Target, a bacterial MmcQ/YjbR family DNA-binding protein: MPTNNFPFDLVRKLAMTLPNVVEGTVHGAPSWKLNGKLLACQAVHKSAEPNSLLVKMSPADRKQLLSAEPDTYYVTEHYANASVILVRLDQINSKALKSLLKTSWLFLSEE

Starting antibody Fv: VH: QVQLVQSGGGLVKPGGSLRLSCAASGFISIFATMSWIRQAPGKGLEWVSDIEGPDGTAEYADFVKGRLTISRDNVKNSMYLHMNSLRVEDTAVYYCARQRARRHVWGQGTLVTVSA VL: EIVMTQSPGTLSLSPGETATLSCRASQMLYGYGLAWYQQRRGQAPRLLIYGASNRATDTPDRFRGSGSGTDFILTISRLEPEDFAVYYCQYNDVDDYTFGQGTKLEIK

The two are predicted to dock like this:
């Protein structure tokens, strides 16, 4: 059944298709983890824009995404030295989000 | 601007095979899903298949499972649709498409005609 | 299996008018998967709207998507000659990739 928290319902649906992903909360907001490691979560830090998803991502893949699609993907100074990327959920379609989450899953699976 | 250039169509008899090609003029990100969509003459659009970049996972419409195979070559920035056991009802223009966050790019279409 | 039904089949209007195109789903849908495409005669389709109401890159602001649940609408204000084309809705989700049958927007 559809809910009012529309963008994160899609994230939940896609994340829960990935093997061994568990839904939880971080700072009161939805999160998804693989074997205890954060894969993605609603971005609630003050540096993040509203309606943003934080996704675990290699520095190389982050660089590519920031260069190719700066309207959708960003990083703040707070997150600059972490292996993560921020996603504007109102600027991404479902297929792109699926690929992003799959890539994050693969990254975490390789450690 | 990336462009998708298609080739490989034509006329084939029922039971025959074709390989459709879709070549990008530039880099195709592993974050882009590549798709095949077809359109029978005078009819609407019909999804055929998708292939993901990260691990090459493919999905197929039920009406083509077992007969068509999608593949992608990220080094050559190309995608293929391998078509086997073709039927008259497979006659259509086949479009390839690249799907990014806010933008789709489509090839020009390739006609496949299956006729005895 | 989801069925997408578009209405009307053909819509005849003049430039400058406003077109309202309907897409009805056989079950309730999440809006994130609802897209609209334009196909001019002899050309490949073009993405106009994704996520029910988000304009794709380069979509003019006279194109507006709306609706939720089972009922989705594409509104095209102040029709231009190049807008007379066929329009398709599509539900695109992990499990579902279904196009509507199309609405032909033709010049009166």
């Amino acid at each position: 059944m559809p809910t009012n928290n529309f963008p994160f319902d899609l994230v939940r649906k896609l994340a829960m298709t990935l093997p061994n992903v568990v839904e939880g909360t971080v700072h009161g907001a939805p999160s998804w983890k693989l074997n205890g490691k954060l894969l993605a979560c609603q971005a609630v830090h003050k540096s993040a824009e509203p309606n943003s998803l934080l996704v675990k991502m290699s520095p190389a893949d982050r660089k590519q995404l920031l260069s190719a699609e700066p309207d959708t993907y960003y990083v703040t100074e707070h997150y600059a030295n972490a292996s993560v990327i921020l996603v504007r959920l109102d600027q991404i379609n479902s297929k792109a989000l699926k690929s992003l989450l799959k890539t994050s899953w693969l990254f975490l699976s390789e450690e | 601007q990336v462009q998708l250039v298609q080739s490989g169509g034509g006329l084939v008899k029922p039971g025959g095979s074709l390989r459709l090609s879709c070549a990008a003029s530039g880099f195709i990100s592993i974050f882009a899903t590549m798709s095949w969509i077809r359109q029978a003459p005078g009819k609407g659009l019909e999804w055929v298949s998708d292939i993901e970049g990260p691990d090459g996972t493919a999905e197929y419409a039920d009406f083509v499972k077992g007969r068509l195979t999608i593949s992608r070559d990220n080094v050559k920035n190309s995608m293929y649709l391998h078509m086997n056991s073709l039927r008259v009802e497979d006659t259509a223009v086949y479009y390839c498409a690249r799907q990014r966050a806010r933008r789709h790019v489509w090839g020009q279409g390739t006609l496949v005609t299956v006729s005895a | 299996e989801i069925v997408m039904t578009q209405s009307p089949g053909t819509l005849s209007l003049s430039p400058g008018e406003t077109a309202t195109l309907s897409c009805r789903a056989s079950q309730m849908l999440y809006g994130y998967g609802l897209a609209w495409y334009q196909q001019r005669r002899g050309q490949a389709p073009r993405l106009l709207i994704y996520g029910a109401s988000n304009r794709a890159t380069d979509t003019p602001d006279r194109f507006r998507g709306s609706g939720s649940g089972t009922d989705f609408i594409l509104t095209i204000s102040r029709l231009e000659p190049e807008d007379f084309a066929v329009y398709y809705c599509q539900y695109n989700d992990v499990d579902d990739y279904t196009f509507g049958q199309g609405t032909k927007l033709e010049i009166k």

The Fv sits against a largely helical face bearing K95, K98 and K102, with L65 and L100 nearby. Loop residues E69, D71 and N93 meet CDR-H3, while L10, K13 and L14 meet the light chain. Binder residues carry H: or L: and are numbered sequentially along each chain; target residues have no prefix. All structures and outcomes here are predictions, with no measured affinities behind them.

## Trial 1

H:F31V in CDR-H1 and L:Y97E in CDR-L3 are together predicted to improve binding. Valine keeps the ring's contacts with L65 and L100 and adds S99, giving up M57, D61 and T103. Glutamate turns a hydrogen bond to K95 into a salt bridge. Either could explain the gain, and both enter the working design.

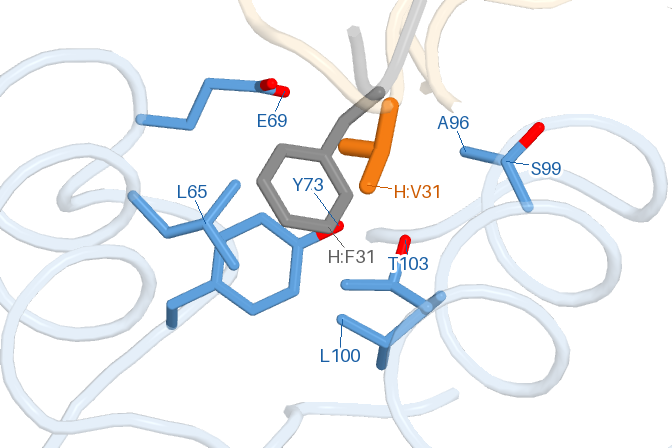
H:F31V near L65, S99 and L100, with the old side chain gray, the new one orange and target residues blue. Throughout, dashed lines are the polar contacts of just the one model drawn; only those that persist from model to model count as bonds in the text.

## Trial 2

H:V31I with H:P54Y in CDR-H2 is inferior by the score. Isoleucine keeps valine's contacts and reaches Y73, while tyrosine trades S99 for L106. H:E52 loses its salt bridge to K98, so the added bulk may displace CDR-H2.

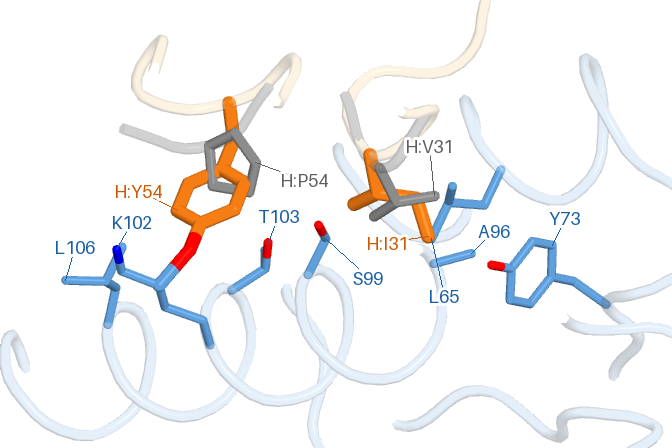
H:V31I and H:P54Y among L65, Y73, S99 and L106.

## Trial 3

The CDR-H2 swaps H:D50L and H:D55S are predicted to be strongly deleterious. The aspartates form salt bridges with K95 and K102, respectively, which neither replacement can do. The variant has no reliable docking, suggesting that at least one of these charges matters.

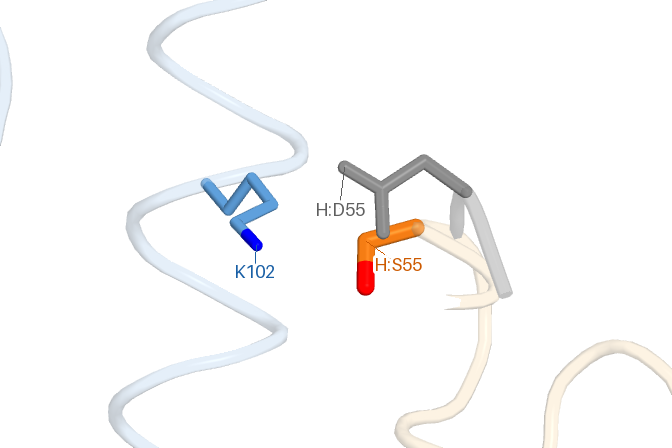
H:D55S near K102, with the variant laid onto the earlier pose.

## Trial 4

H:S29V in CDR-H1 and L:N92D in CDR-L3 are predicted to destabilize the complex severely. Serine hydrogen-bonds to E69, which valine's side chain cannot do, and asparagine to K95. Aspartate might suit a lysine, but it joins an already acidic cluster. With the pose uncertain, the cause stays open.

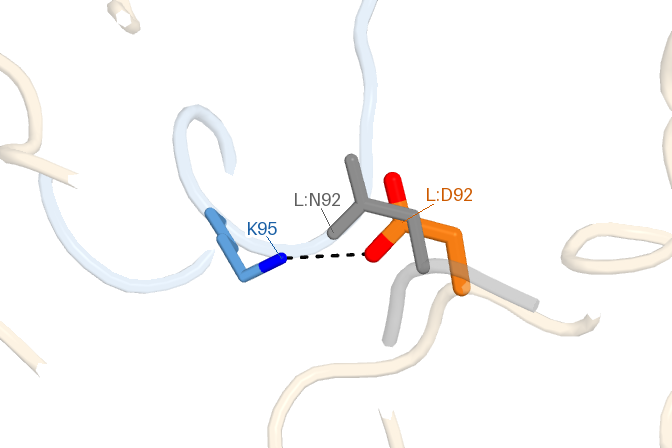
L:N92D beside K95.

## Trial 5

H:R100G in CDR-H3 is predicted to be beneficial. Arginine's packing and salt bridge with E69 disappear, but the glycine backbone hydrogen-bonds to N93. Neighboring H:A101 regains backbone bonds to E69 and N93 and touches T72. Removing the side chain probably lets the loop settle against the target. The working design takes this swap.

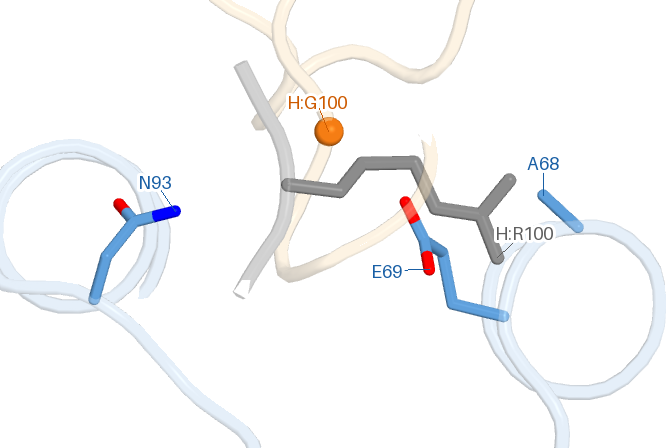
H:R100G near A68, E69 and N93.

## Trial 6

L:E97T is predicted to be neutral. A hydrogen bond replaces the salt bridge to K95, so a polar partner seems sufficient here, perhaps because H:D50 already supplies a charge. The working design retains glutamate.

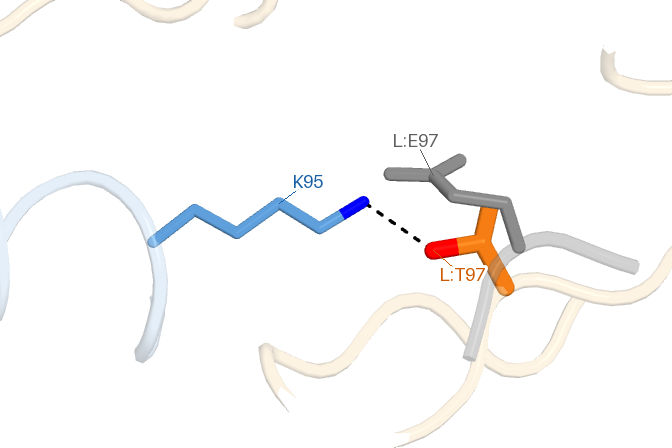
L:E97T beside K95.

## Trial 7

With L:Y32T in CDR-L1 and L:D93R in CDR-L3, the Fv is predicted to bind more weakly. Threonine loses the ring's packing against F6, L10 and S94. Arginine gives up aspartate's hydrogen bond to S94 and only grazes K95, bringing positive charge to a basic surface.

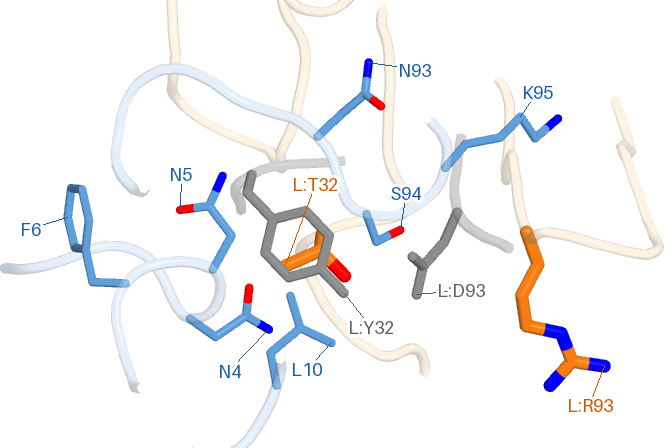
L:Y32T and L:D93R near F6, L10, S94 and K95.

## Trial 8

L:V94R in CDR-L3 is predicted to impair binding. Valine rests against S94, K95 and K98 and makes a backbone hydrogen bond to S94. Arginine loses these contacts and lies close to K13, where repulsion is a likely cost.

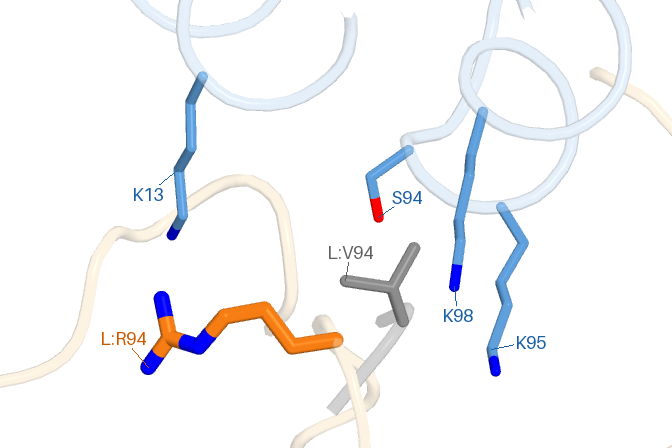
L:V94R with K13, S94, K95 and K98.

## Trial 9

H:R103T in CDR-H3, combined with L:Y32T, leaves the score about level and is not kept. The heavy-chain swap removes a salt bridge to D71 and most contact with E69; the light-chain swap again removes packing on F6, L10 and S94. These contacts may be dispensable, or a new backbone bond between H:A101 and N93 may compensate.

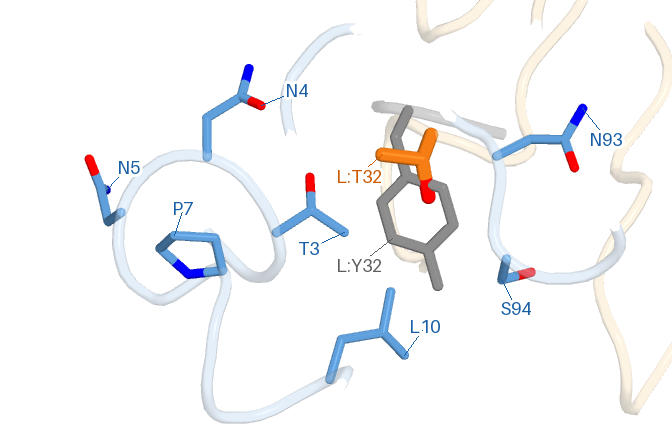
L:Y32T near N4, L10 and S94.

## Trial 10

L:V94S is inferior by the score. Serine only brushes L14, S94, K95 and K98, and L:D93 loses its hydrogen bond to S94. Since serine adds no charge, this position appears to need a side chain that engages the surface, beyond simply avoiding repulsion.

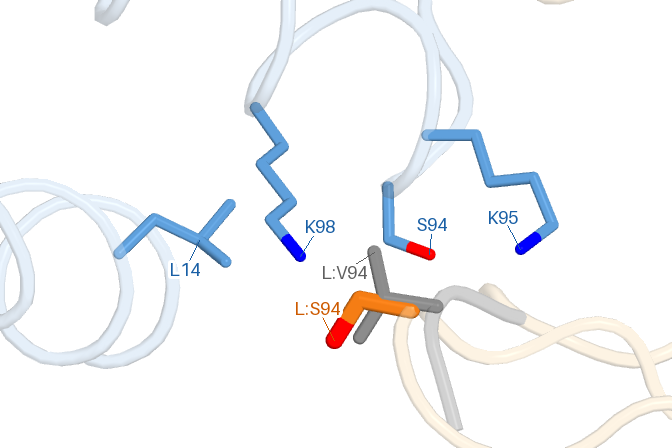
L:V94S with L14, S94, K95 and K98.

## Trial 11

H:P54A and the CDR-H3 swap H:Q99K are predicted to impair binding greatly. Alanine keeps proline's contact with K102 but loses S99. Glutamine lies at the edge of K95, whereas lysine finds no lasting partner. A looser CDR-H2 or a positive charge near K95 could be responsible.

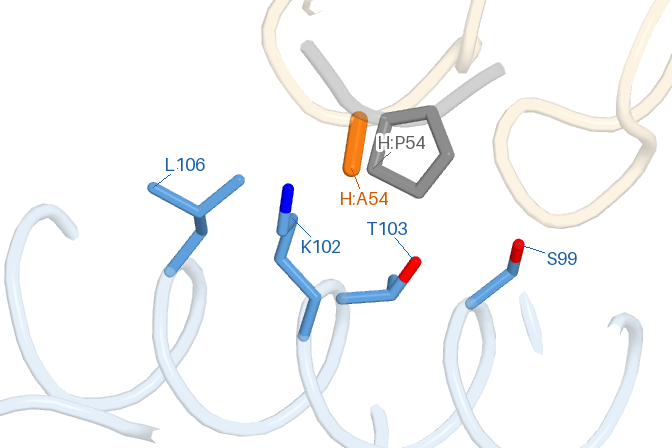
H:P54A near S99 and K102.

## Trial 12

Pairing H:F27P in CDR-H1 with L:D93I is predicted to be deleterious. Proline loses phenylalanine's packing on Q64. Isoleucine still touches S94 but cannot replace aspartate's hydrogen bond. The two losses cannot be weighed separately.

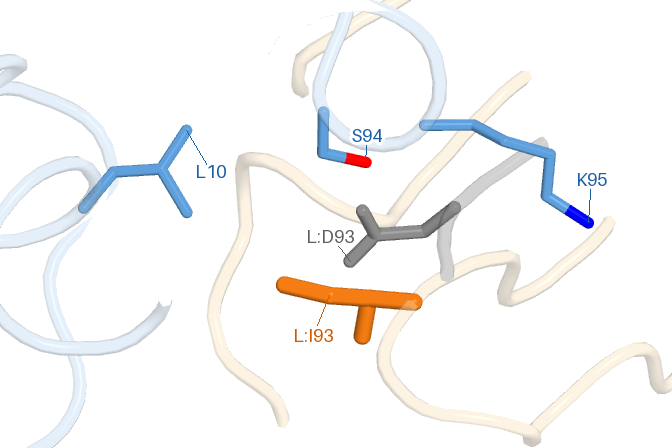
L:D93I with L10, S94 and K95.

## Trial 13

H:G100P and the framework swap L:Y50L are predicted to destabilize the complex. Proline preserves the backbone bond to N93, but H:A101 loses its bond to E69, possibly because the loop stiffens. Leucine lacks the hydroxyl with which tyrosine can bond to Q91, and makes no stable contact.

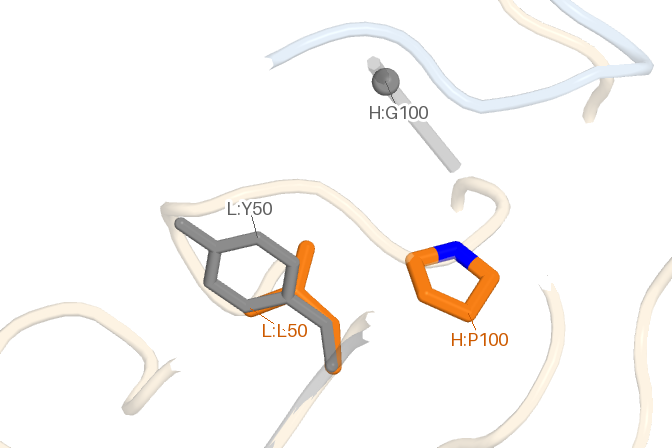
H:G100P and L:Y50L, with the old binder laid onto the new pose and no target residue close enough to draw.

## Trial 14

The variant with L:Y50N and L:D93Q is predicted to bind more weakly. Asparagine loses the Q91 hydrogen bond and scarcely reaches N93. Glutamine keeps the bond to S94 but removes a negative charge. Tyrosine's reach, aspartate's charge or both may matter.

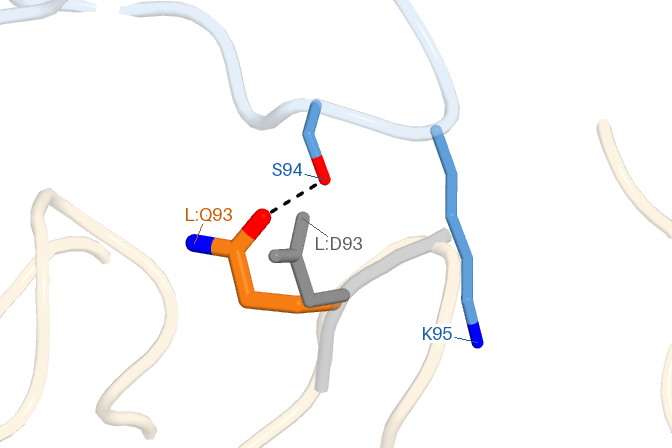
L:D93Q beside S94 and K95.

## Trial 15

H:P54L with H:G100Y is far inferior by the score. Leucine keeps K102 and trades S99 for L106, while H:E52 loses its salt bridge to K98, as it did with tyrosine at H:54. H:Y100 lies against E69 but forfeits the backbone bond to N93, consistent with bulk hindering CDR-H3.

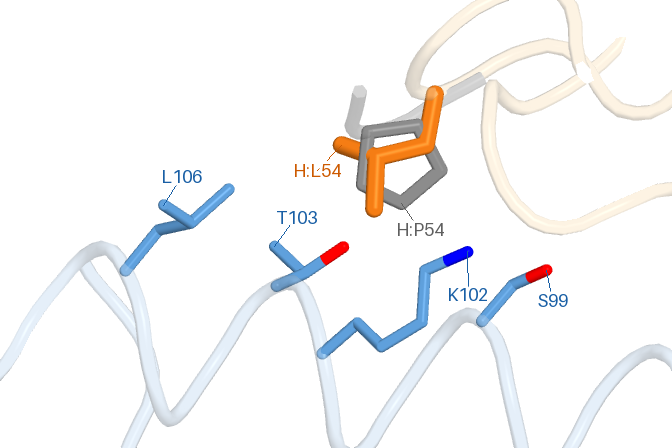
H:P54L among S99, K102 and L106.

## Trial 16

H:A101N in CDR-H3 and L:V94E are predicted to stabilize the complex. Asparagine keeps alanine's backbone bond to E69 and contact with I92, loses T72, and adds side-chain hydrogen bonds to E69 and N93. Glutamate gives up valine's packing on K95 and K98 but lies against L10 and L14, hydrogen-bonds to S94 and forms a salt bridge with K13. That fits the arginine and serine results, though its own share is unknown. Both swaps join the working design.

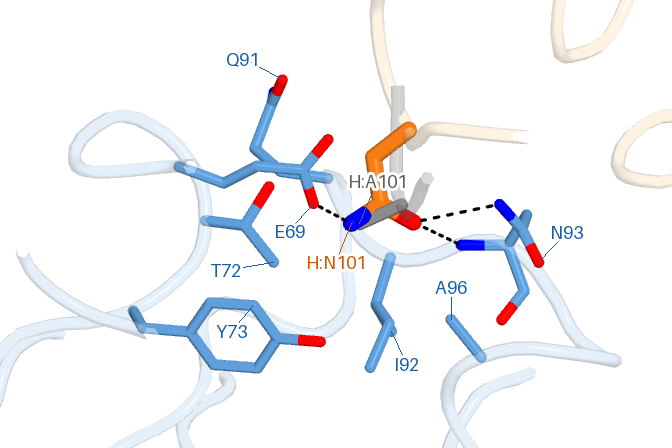
H:A101N among E69, T72, I92 and N93.

## Trial 17

H:I30R in CDR-H1, together with L:Y32T, is predicted to impair binding. Isoleucine only skims D61, S99 and T103, whereas arginine forms a salt bridge with D61. Threonine loses L10 and S94, and H:E52 loses its packing on K98 and bond to S99. The new charge pair apparently does not offset the losses.

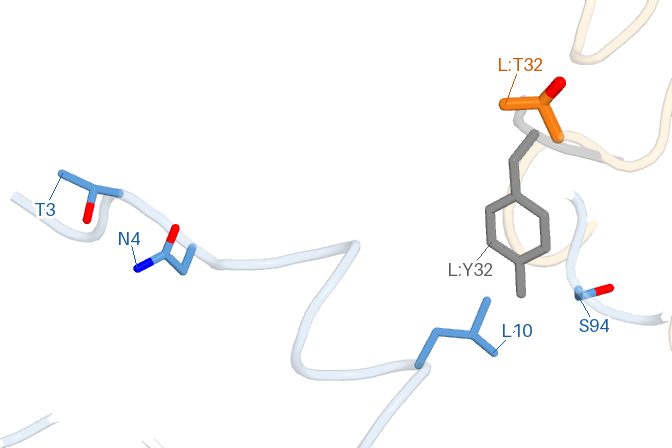
L:Y32T with T3, N4, L10 and S94.

## Trial 18

H:R102G in CDR-H3 plus L:Y32T is predicted to weaken binding sharply. Glycine removes the salt bridge to D71, and H:G100 loses its bond to N93. Threonine exchanges packing on L10 and S94 for faint contact with D90, I92 and N93. The milder outcomes of other L:Y32T pairs point toward H:R102, without isolating it.

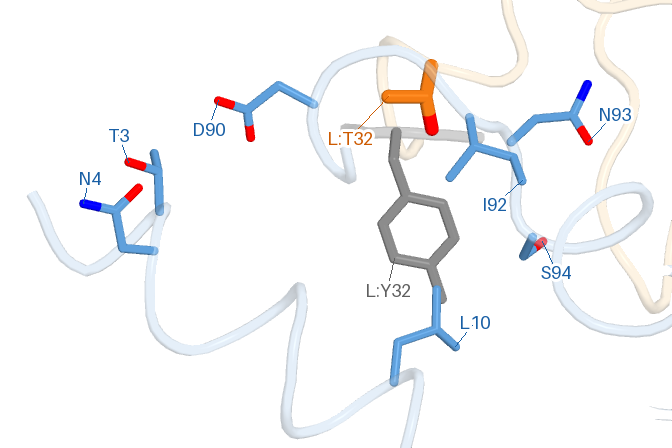
L:Y32T near L10, D90, I92, N93 and S94.

## Final design and guidance

The best design comes from trial 16 and carries H:F31V, H:R100G, H:A101N, L:V94E and L:Y97E. It is far superior to the start by the score, and its interface is modelled with confidence.

Final sequences: VH: QVQLVQSGGGLVKPGGSLRLSCAASGFISIVATMSWIRQAPGKGLEWVSDIEGPDGTAEYADFVKGRLTISRDNVKNSMYLHMNSLRVEDTAVYYCARQGNRRHVWGQGTLVTVSA VL: EIVMTQSPGTLSLSPGETATLSCRASQMLYGYGLAWYQQRRGQAPRLLIYGASNRATDTPDRFRGSGSGTDFILTISRLEPEDFAVYYCQYNDEDDETFGQGTKLEIK

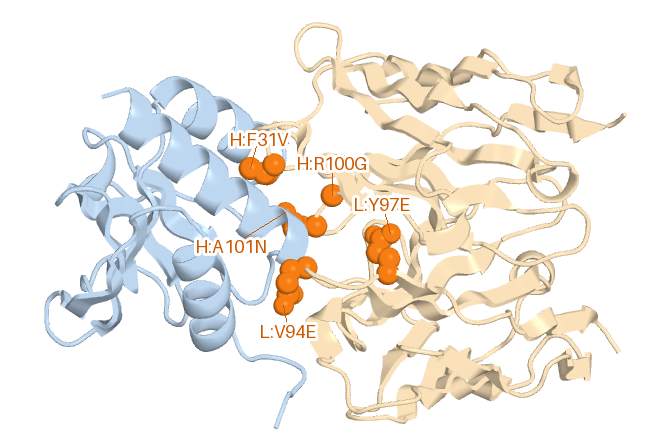
The whole final complex, with the target pale blue, the binder pale orange and changed side chains as orange spheres.

The predictions favor acidic partners for the target's lysines: H:D50 for K95, H:E52 and H:D55 for K98 and K102, and L:E94 for K13. L:97 accepts glutamate or threonine. Against the E69 and N93 loops, they favor glycine at H:100, whose benefit is shown in isolation, followed by hydrogen-bonding H:N101 and basic H:R102 facing D71.

Compact side chains, H:V31 against L65 and L100 and H:P54 against S99 and K102, complete the interface. H:F27, H:S29, L:Y50, L:N92 and L:D93 are worth keeping, although they were changed only in pairs, and the evidence on L:Y32 is mixed. The predictions argue against positive charge near K13 or K95, serine at L:94, bulk at H:54 or H:100, and stripping the acids from CDR-H2.